User: What is the target?

Advisor: It is the [ribosomal protein bS18]-alanine N-acetyltransferase of Gammaproteobacteria, an enzyme that acetylates the N-terminus of that ribosomal protein. The site spans helices, strands and loops, mixing aromatic side chains with charged ones.

User: Here is the target: MSARSVDLYNITPMTINDLDEVYELELASYSFPWTKEILRDCILYNYNSFSVFFNNELIGYIISKITYPETHILNLTVNTAFRRKGIGQSLINLVINDAKLRKSEDIILEVRASNNEAQALYHKLKFKSIGIRRGYYESENGREDAYVLKLSL

And the starting design, a 70-residue minibinder: DDDDDSSSSSSKFKFLLKKFDDLEEEFEEIIEEFKKSGGGNEEELKYLKKAFHKAMRELMRPLRKLLRNR

Co-folded model of the target and the binder:
Amino acid sequence: MSARSVDLYNITPMTINDLDEVYELELASYSFPWTKEILRDCILYNYNSFSVFFNNELIGYIISKITYPETHILNLTVNTAFRRKGIGQSLINLVINDAKLRKSEDIILEVRASNNEAQALYHKLKFKSIGIRRGYYESENGREDAYVLKLSL
Amino acid sequence: DDDDDSSSSSSKFKFLLKKFDDLEEEFEEIIEEFKKSGGGNEEELKYLKKAFHKAMRELMRPLRKLLRNR
């Protein structure tokens, strides 16, 4: 009905031209980042990936593999300065829509047991816990469990 | 610099990506052939889908291991 200011963010399919900015945000976001080669390969193999821009600056991305019967969210990253503005939810919703078009039956992901913010987002989006992978993640003081979450489509 | 180590993880990653694409293509061909033959045996299709699902999960396990540290 009324005009909106929420269209400040631009979400587009990820392309090879985004790679340098994606890698810089990956390095800034994680203690154990993916390599640039892995990011490049995801782009070149046409994984279902999106970039988020604010004022022509890359501020987030999602990388997923959409298959029948399962879709996997592999990487969801939002610049800390832009968190809690619905960007993560918007990215996940794009993957959900594409997964439905591709006839996936489920979306699966893993999340660190200590990552309460991401878990809250996934639960809000109706993901449910289906298991635990013990000691799955590396951490500074040993290993950390992953919760395995599933959304039935 | 530490350039004497080959990137075996990147090569393994590319191999797994190719295996995913090949498996998906094979499955789509099988489904299309099933539809063209009239498709009357839904129990066979259900078992085929389950076998494909298992194969995809088996490929996904090593892929996730390469990607798990973040």

How do they fit together?

Advisor: The binder's first helix runs past target I38, D41, Y45 and K65. Its second crosses target Y68 and H72, ending in a tail near W34 and Y136. All structures and outcomes here come from computational prediction, with no laboratory measurement. Each round edits the template, the best binder so far.

User: What does R68A/R70Q do?

Advisor: Predicted affinity holds level, so the template stays. In the tail, A68 loses arginine's hydrogen bond to the backbone of target Y136, but also its unfavorable proximity to R143. Q70 trades target Y30, L74, N75 and R112 for I38, keeping W34. Gains and losses may cancel.

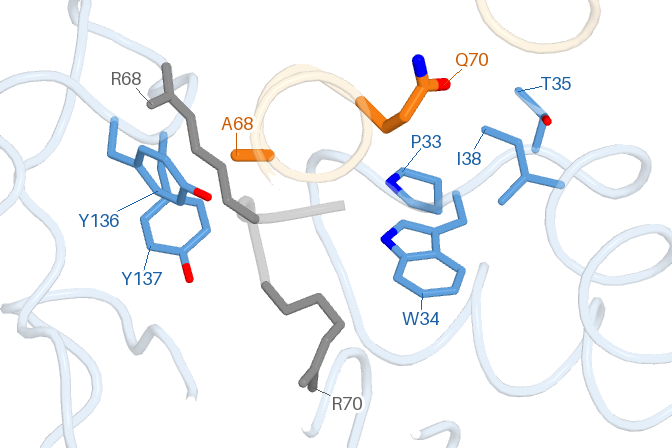
R68A/R70Q near target W34, I38 and Y136, with the old binder overlaid on the new pose, old side chains gray, new ones orange and target residues blue. In every panel, a dashed line is a polar contact in that particular model; the text counts only contacts that most of the models share.

User: And K65P/R70G?

Advisor: This variant is predicted to bind more weakly, and has no reliable placement. Binder K65 only grazes target Y136, but proline could distort the second helix, while glycine removes the side chain lying against target Y30, W34 and N75. Either could be responsible.

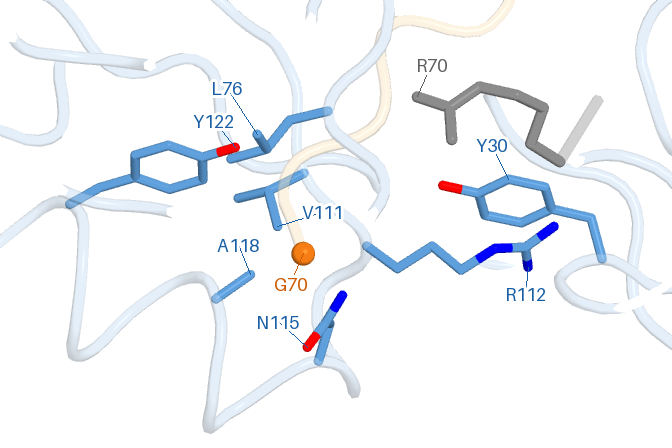
R70G with target Y30, L76 and R112.

User: What about D5R/M56I?

Advisor: Predicted affinity falls. Binder D5 has no lasting target contact, while M56, in the second helix, rests against target T67. The variant's position is uncertain, so the charge reversal and the branched side chain cannot be told apart as causes.

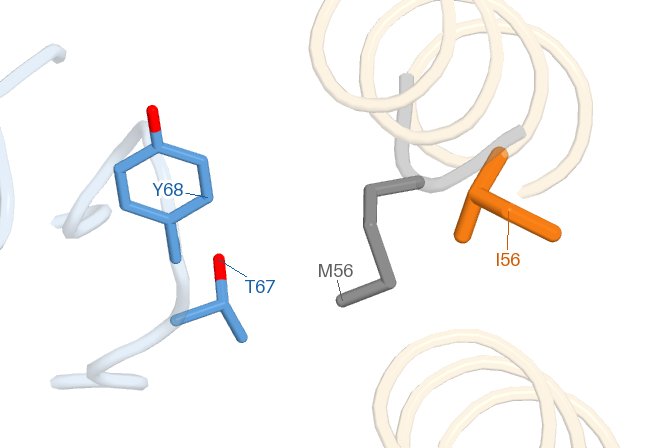
M56I beside target T67 and Y68.

User: How does F52M/R64M fare?

Advisor: Predicted binding is essentially unchanged, and the edits are not kept. In the second helix, M52 loosens contact with target Y68 and P69. M64 loses the hydrogen bond to target H72 and the salt bridge to E110, retaining its backbone bond to Y136. New hydrogen bonds from binder E24 and H53 may compensate.

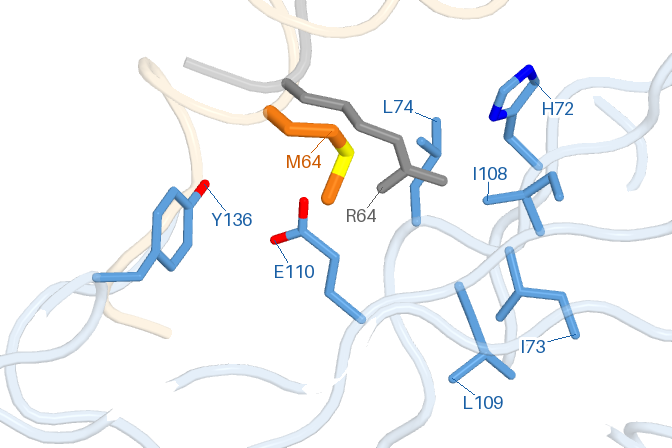
R64M among target H72, E110 and Y136.

User: What happens with M56Q/R70Y?

Advisor: The pair is predicted to destabilize the complex, leaving no dependable pose. Glutamine makes the contact with target T67 more polar, and tyrosine puts a rigid ring where flexible arginine reaches the backbone of target L74. Either might fit poorly.

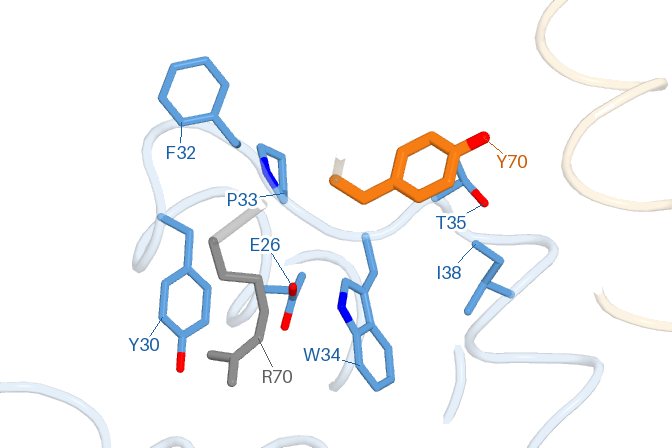
R70Y near target Y30, F32 and W34.

User: And K49E/R68K?

Advisor: Predicted affinity falls, and the model cannot settle on an arrangement. Binder K49, in the second helix, lies against target Y68, and glutamate reverses its charge. Lysine at 68 keeps the charge but lacks arginine's guanidinium group, possibly weakening the hold on target Y136.

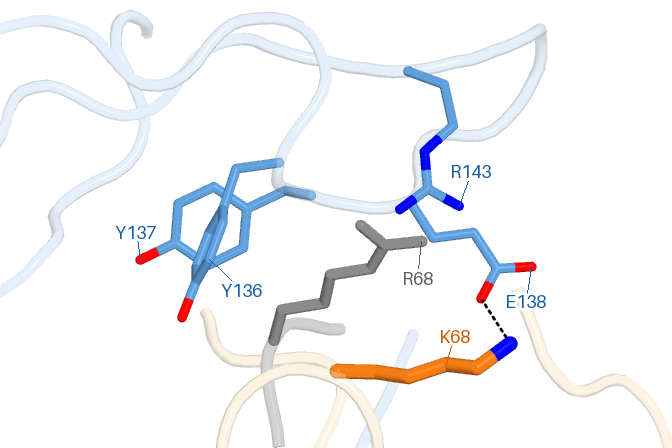
R68K beside target Y136, Y137 and R143.

User: What does M60F do on its own?

Advisor: It is predicted to weaken binding. Binder M60 sits in the second helix against target H72. No trustworthy structure shows the replacement, but a rigid ring probably fits this spot less well than a flexible chain.

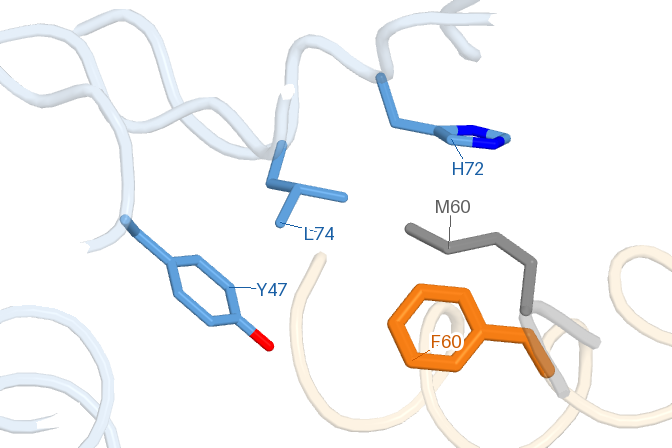
M60F near target Y47, H72 and L74.

User: What about D21I/E24D?

Advisor: The complex is predicted to be less stable, with no clear pose. In the template, both first-helix acids form salt bridges with target K65, and E24 also touches T67. Removing one charge and shortening the other side chain plausibly disrupts that pairing.

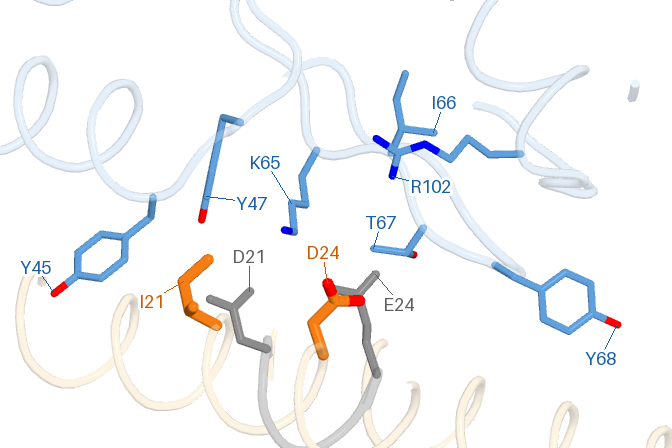
D21I/E24D near target K65 and T67.

User: And L17A?

Advisor: Predicted affinity rises, making this the new template. In the first helix, leucine contacts target D41, Y45 and Y47, whereas alanine touches only Y45. Binder F13 now reaches target Y47 and K14 reaches Y45, although the salt bridges to target K65 disappear. The smaller side chain may let its neighbors settle against the tyrosines.

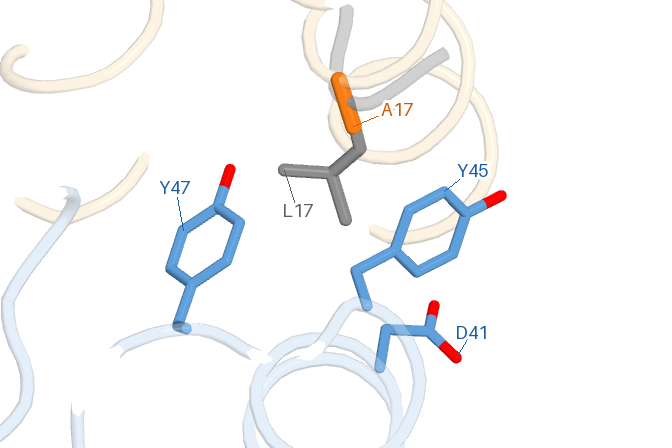
L17A facing target D41, Y45 and Y47.

User: How does R61A/K65V do?

Advisor: It is predicted to bind more weakly. Alanine removes a positive charge near target R133, which should help, and V65 skims target Y136 just as lysine does. Farther along the second helix, binder F52 loses target Y68 and P69. That may matter, but the local contacts do not explain the decline.

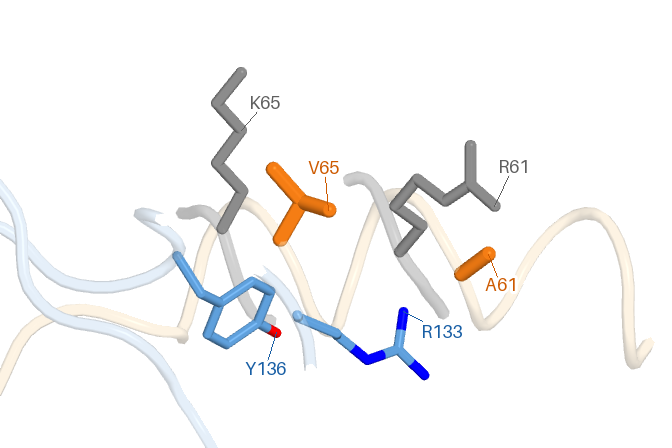
R61A/K65V near target R133 and Y136.

User: What about R70Q alone?

Advisor: Predicted affinity barely moves, so the template keeps arginine. Here R70 lies against target F32 and E138, while glutamine nestles among Y30, W34 and N75, with a backbone hydrogen bond to R112. The new seat brings no evident net gain.

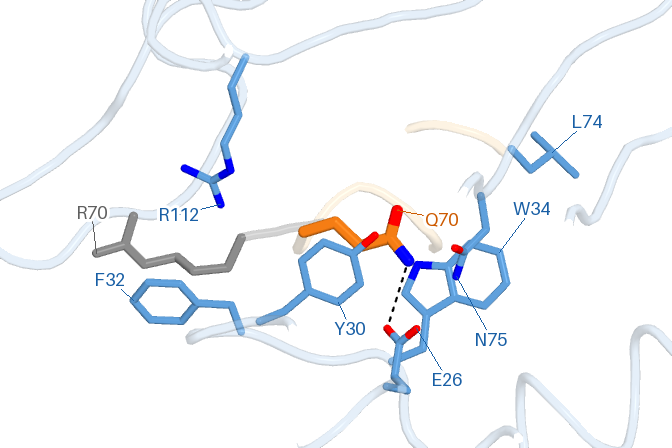
R70Q among target Y30, W34, N75 and R112.

User: And A17K/F20W/F52A/M56L?

Advisor: Predicted affinity falls sharply, and the binder cannot be placed with confidence. The edits put a long, charged chain by target Y45, enlarge the ring by target K65, remove the ring against Y68 and P69, and reshape the contact with T67. Crowding at 17 would fit the L17A result, but no edit is isolated.

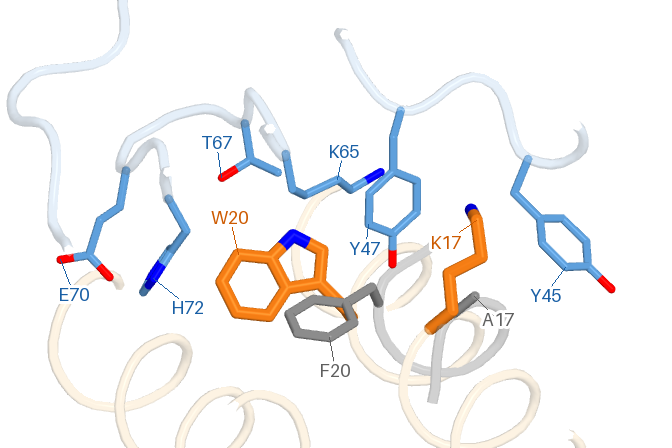
A17K/F20W near target Y45, Y47 and K65.

User: What does F27Y/R70Q give?

Advisor: This pair is predicted to bind more tightly and becomes the template. Q70 again sits among target Y30, W34 and N75, now also hydrogen bonding to E26, N75 and the F32 backbone. In the first helix, Y27 has less contact with target Y68 than phenylalanine does. Since R70Q alone is neutral, F27Y seems to contribute, though its own contacts do not show how.

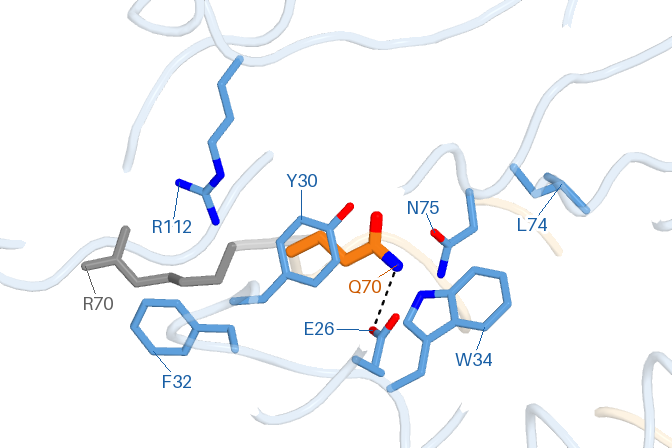
R70Q with target E26, F32, W34 and N75.

User: And A17I/Q70R?

Advisor: The edits are predicted to destabilize the complex. I17 reaches target Y47 as well as Y45, while binder F13 loses Y45. R70 touches target F32 and keeps the backbone bond to R112, but gives up glutamine's other hydrogen bonds. Both renewed bulk at 17 and the looser tail could contribute.

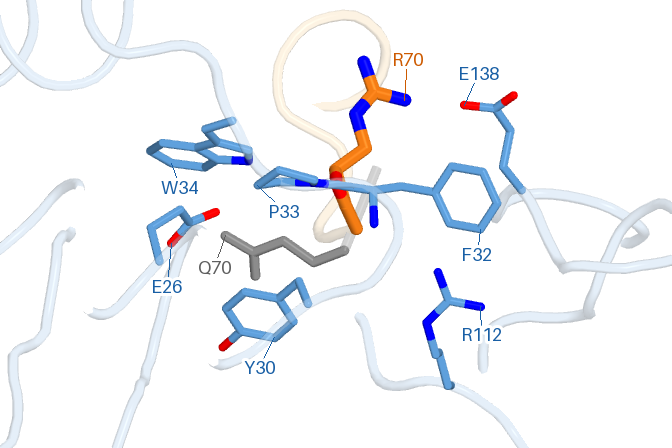
Q70R near target E26, F32 and R112.

User: What about S10H/Y27L/R68Y/Q70Y?

Advisor: Binding is predicted to be much weaker, with no credible pose. Rings replace three hydrogen-bonding residues: binder S10 at target D41, R68 at the Y136 backbone, and Q70 at E26 and N75. Leucine also replaces the ring near target Y68. Disrupted polar contacts are a plausible cause, though the blame cannot be divided.

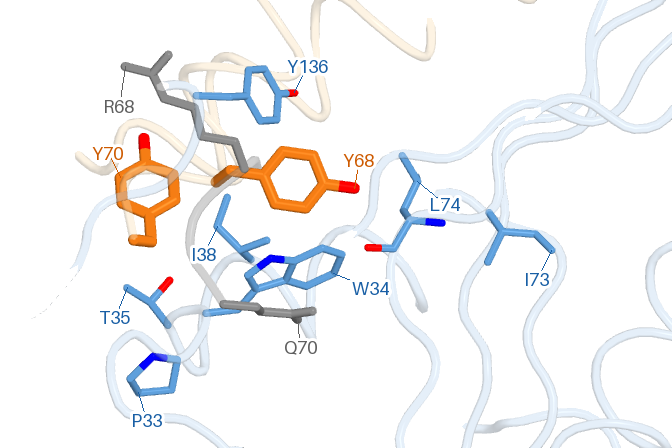
R68Y/Q70Y near target W34, L74 and Y136.

User: How does F20I/M56I fare?

Advisor: Predicted affinity rises, and both edits join the template. I20 only brushes target K65, and I56 only brushes T67 and Y68, where their predecessors make fuller contact with K65 and with T67 and P69. Binder E24 regains its salt bridge to target K65, perhaps given more room. M56I also appears in the weaker D5R/M56I variant, so its effect may depend on context.

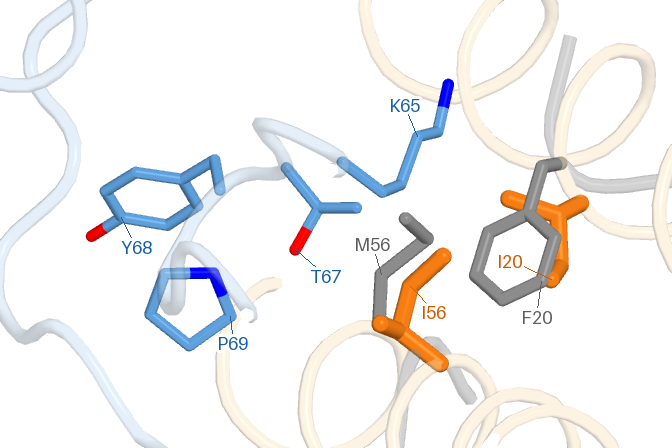
F20I/M56I beside target K65, T67 and Y68.

User: And D2R/S6R/H53E/R61D?

Advisor: The set is predicted to stabilize the complex and is carried forward. In the second helix, D61 forms a salt bridge with target R133, where arginine has no steady partner. E53 adds a hydrogen bond to target Y68, despite approaching the negative E105. Binder positions 2 and 6 stay out of regular contact. The new polar pairings are likely contributors, but neither is tested alone.

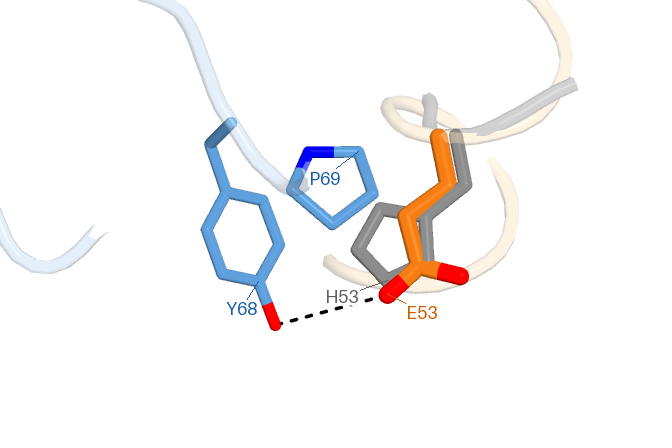
H53E beside target Y68 and P69.

User: What does F13W do?

Advisor: Predicted affinity falls steeply. In the first helix, phenylalanine contacts target I38, D41, C42, Y45 and Y47, and tryptophan loses D41 and Y45. Binder S10 also loses its hydrogen bond to target D41, K14 its contact with Y45, and D21 its salt bridge to target K65. The larger ring probably shifts the helix.

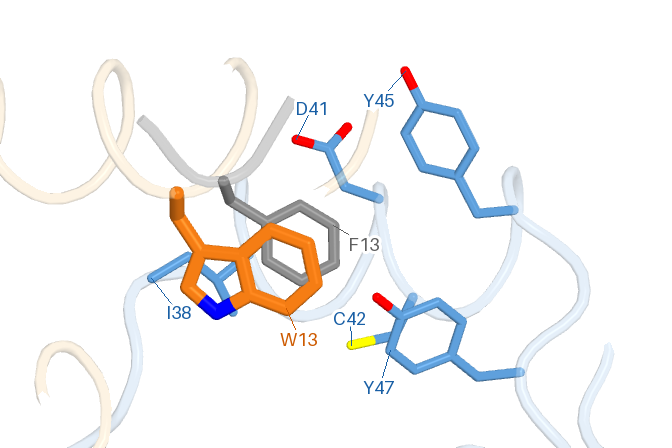
F13W among target I38, D41, C42, Y45 and Y47.

User: Which design comes out best?

Advisor: The template carrying D2R/S6R/L17A/F20I/F27Y/H53E/M56I/R61D/R70Q has a confidently modelled interface and is predicted to bind far more tightly than the start.

Its sequence is: DRDDDRSSSSSKFKFLAKKIDDLEEEYEEIIEEFKKSGGGNEEELKYLKKAFEKAIRELMDPLRKLLRNQ

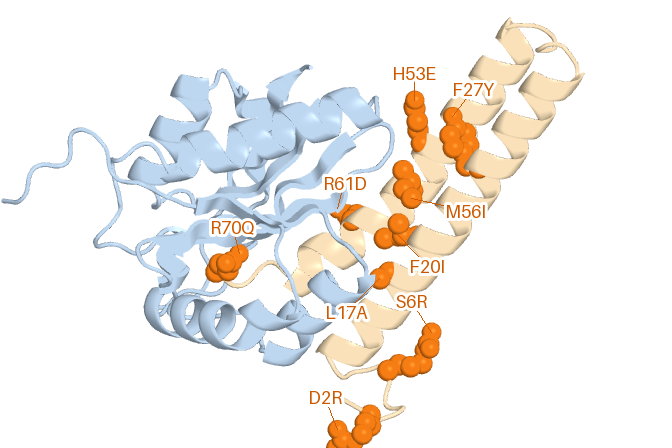
The whole final complex, with the target pale blue, the binder pale orange and side chains that differ from the start as orange spheres.

User: So what does this target want from a binder?

Advisor: On the first helix, the predictions favor phenylalanine at 13 against target I38, C42 and the nearby tyrosines, with a small alanine at 17. On the second, they favor flexible methionine at 60 by target H72. Single edits support these three choices.

Evidence from combined edits favors acids at binder 21 and 24 for target K65, aspartate at 61 for R133, glutamate at 53 for Y68, and isoleucines at 20 and 56. Glutamine at 70, together with tyrosine at 27, suits the polar groups of target E26 and N75. Binder L67 against target W34, I38 and L74 is untested, while R64 and R68 make hydrogen bonds yet can be replaced in some combinations without predicted loss.

The predictions argue against tryptophan at 13, phenylalanine at 60 and, less directly, bulk at 17 or tyrosine at 70. Here, leaving room for neighboring contacts appears more useful than enlarging side chains.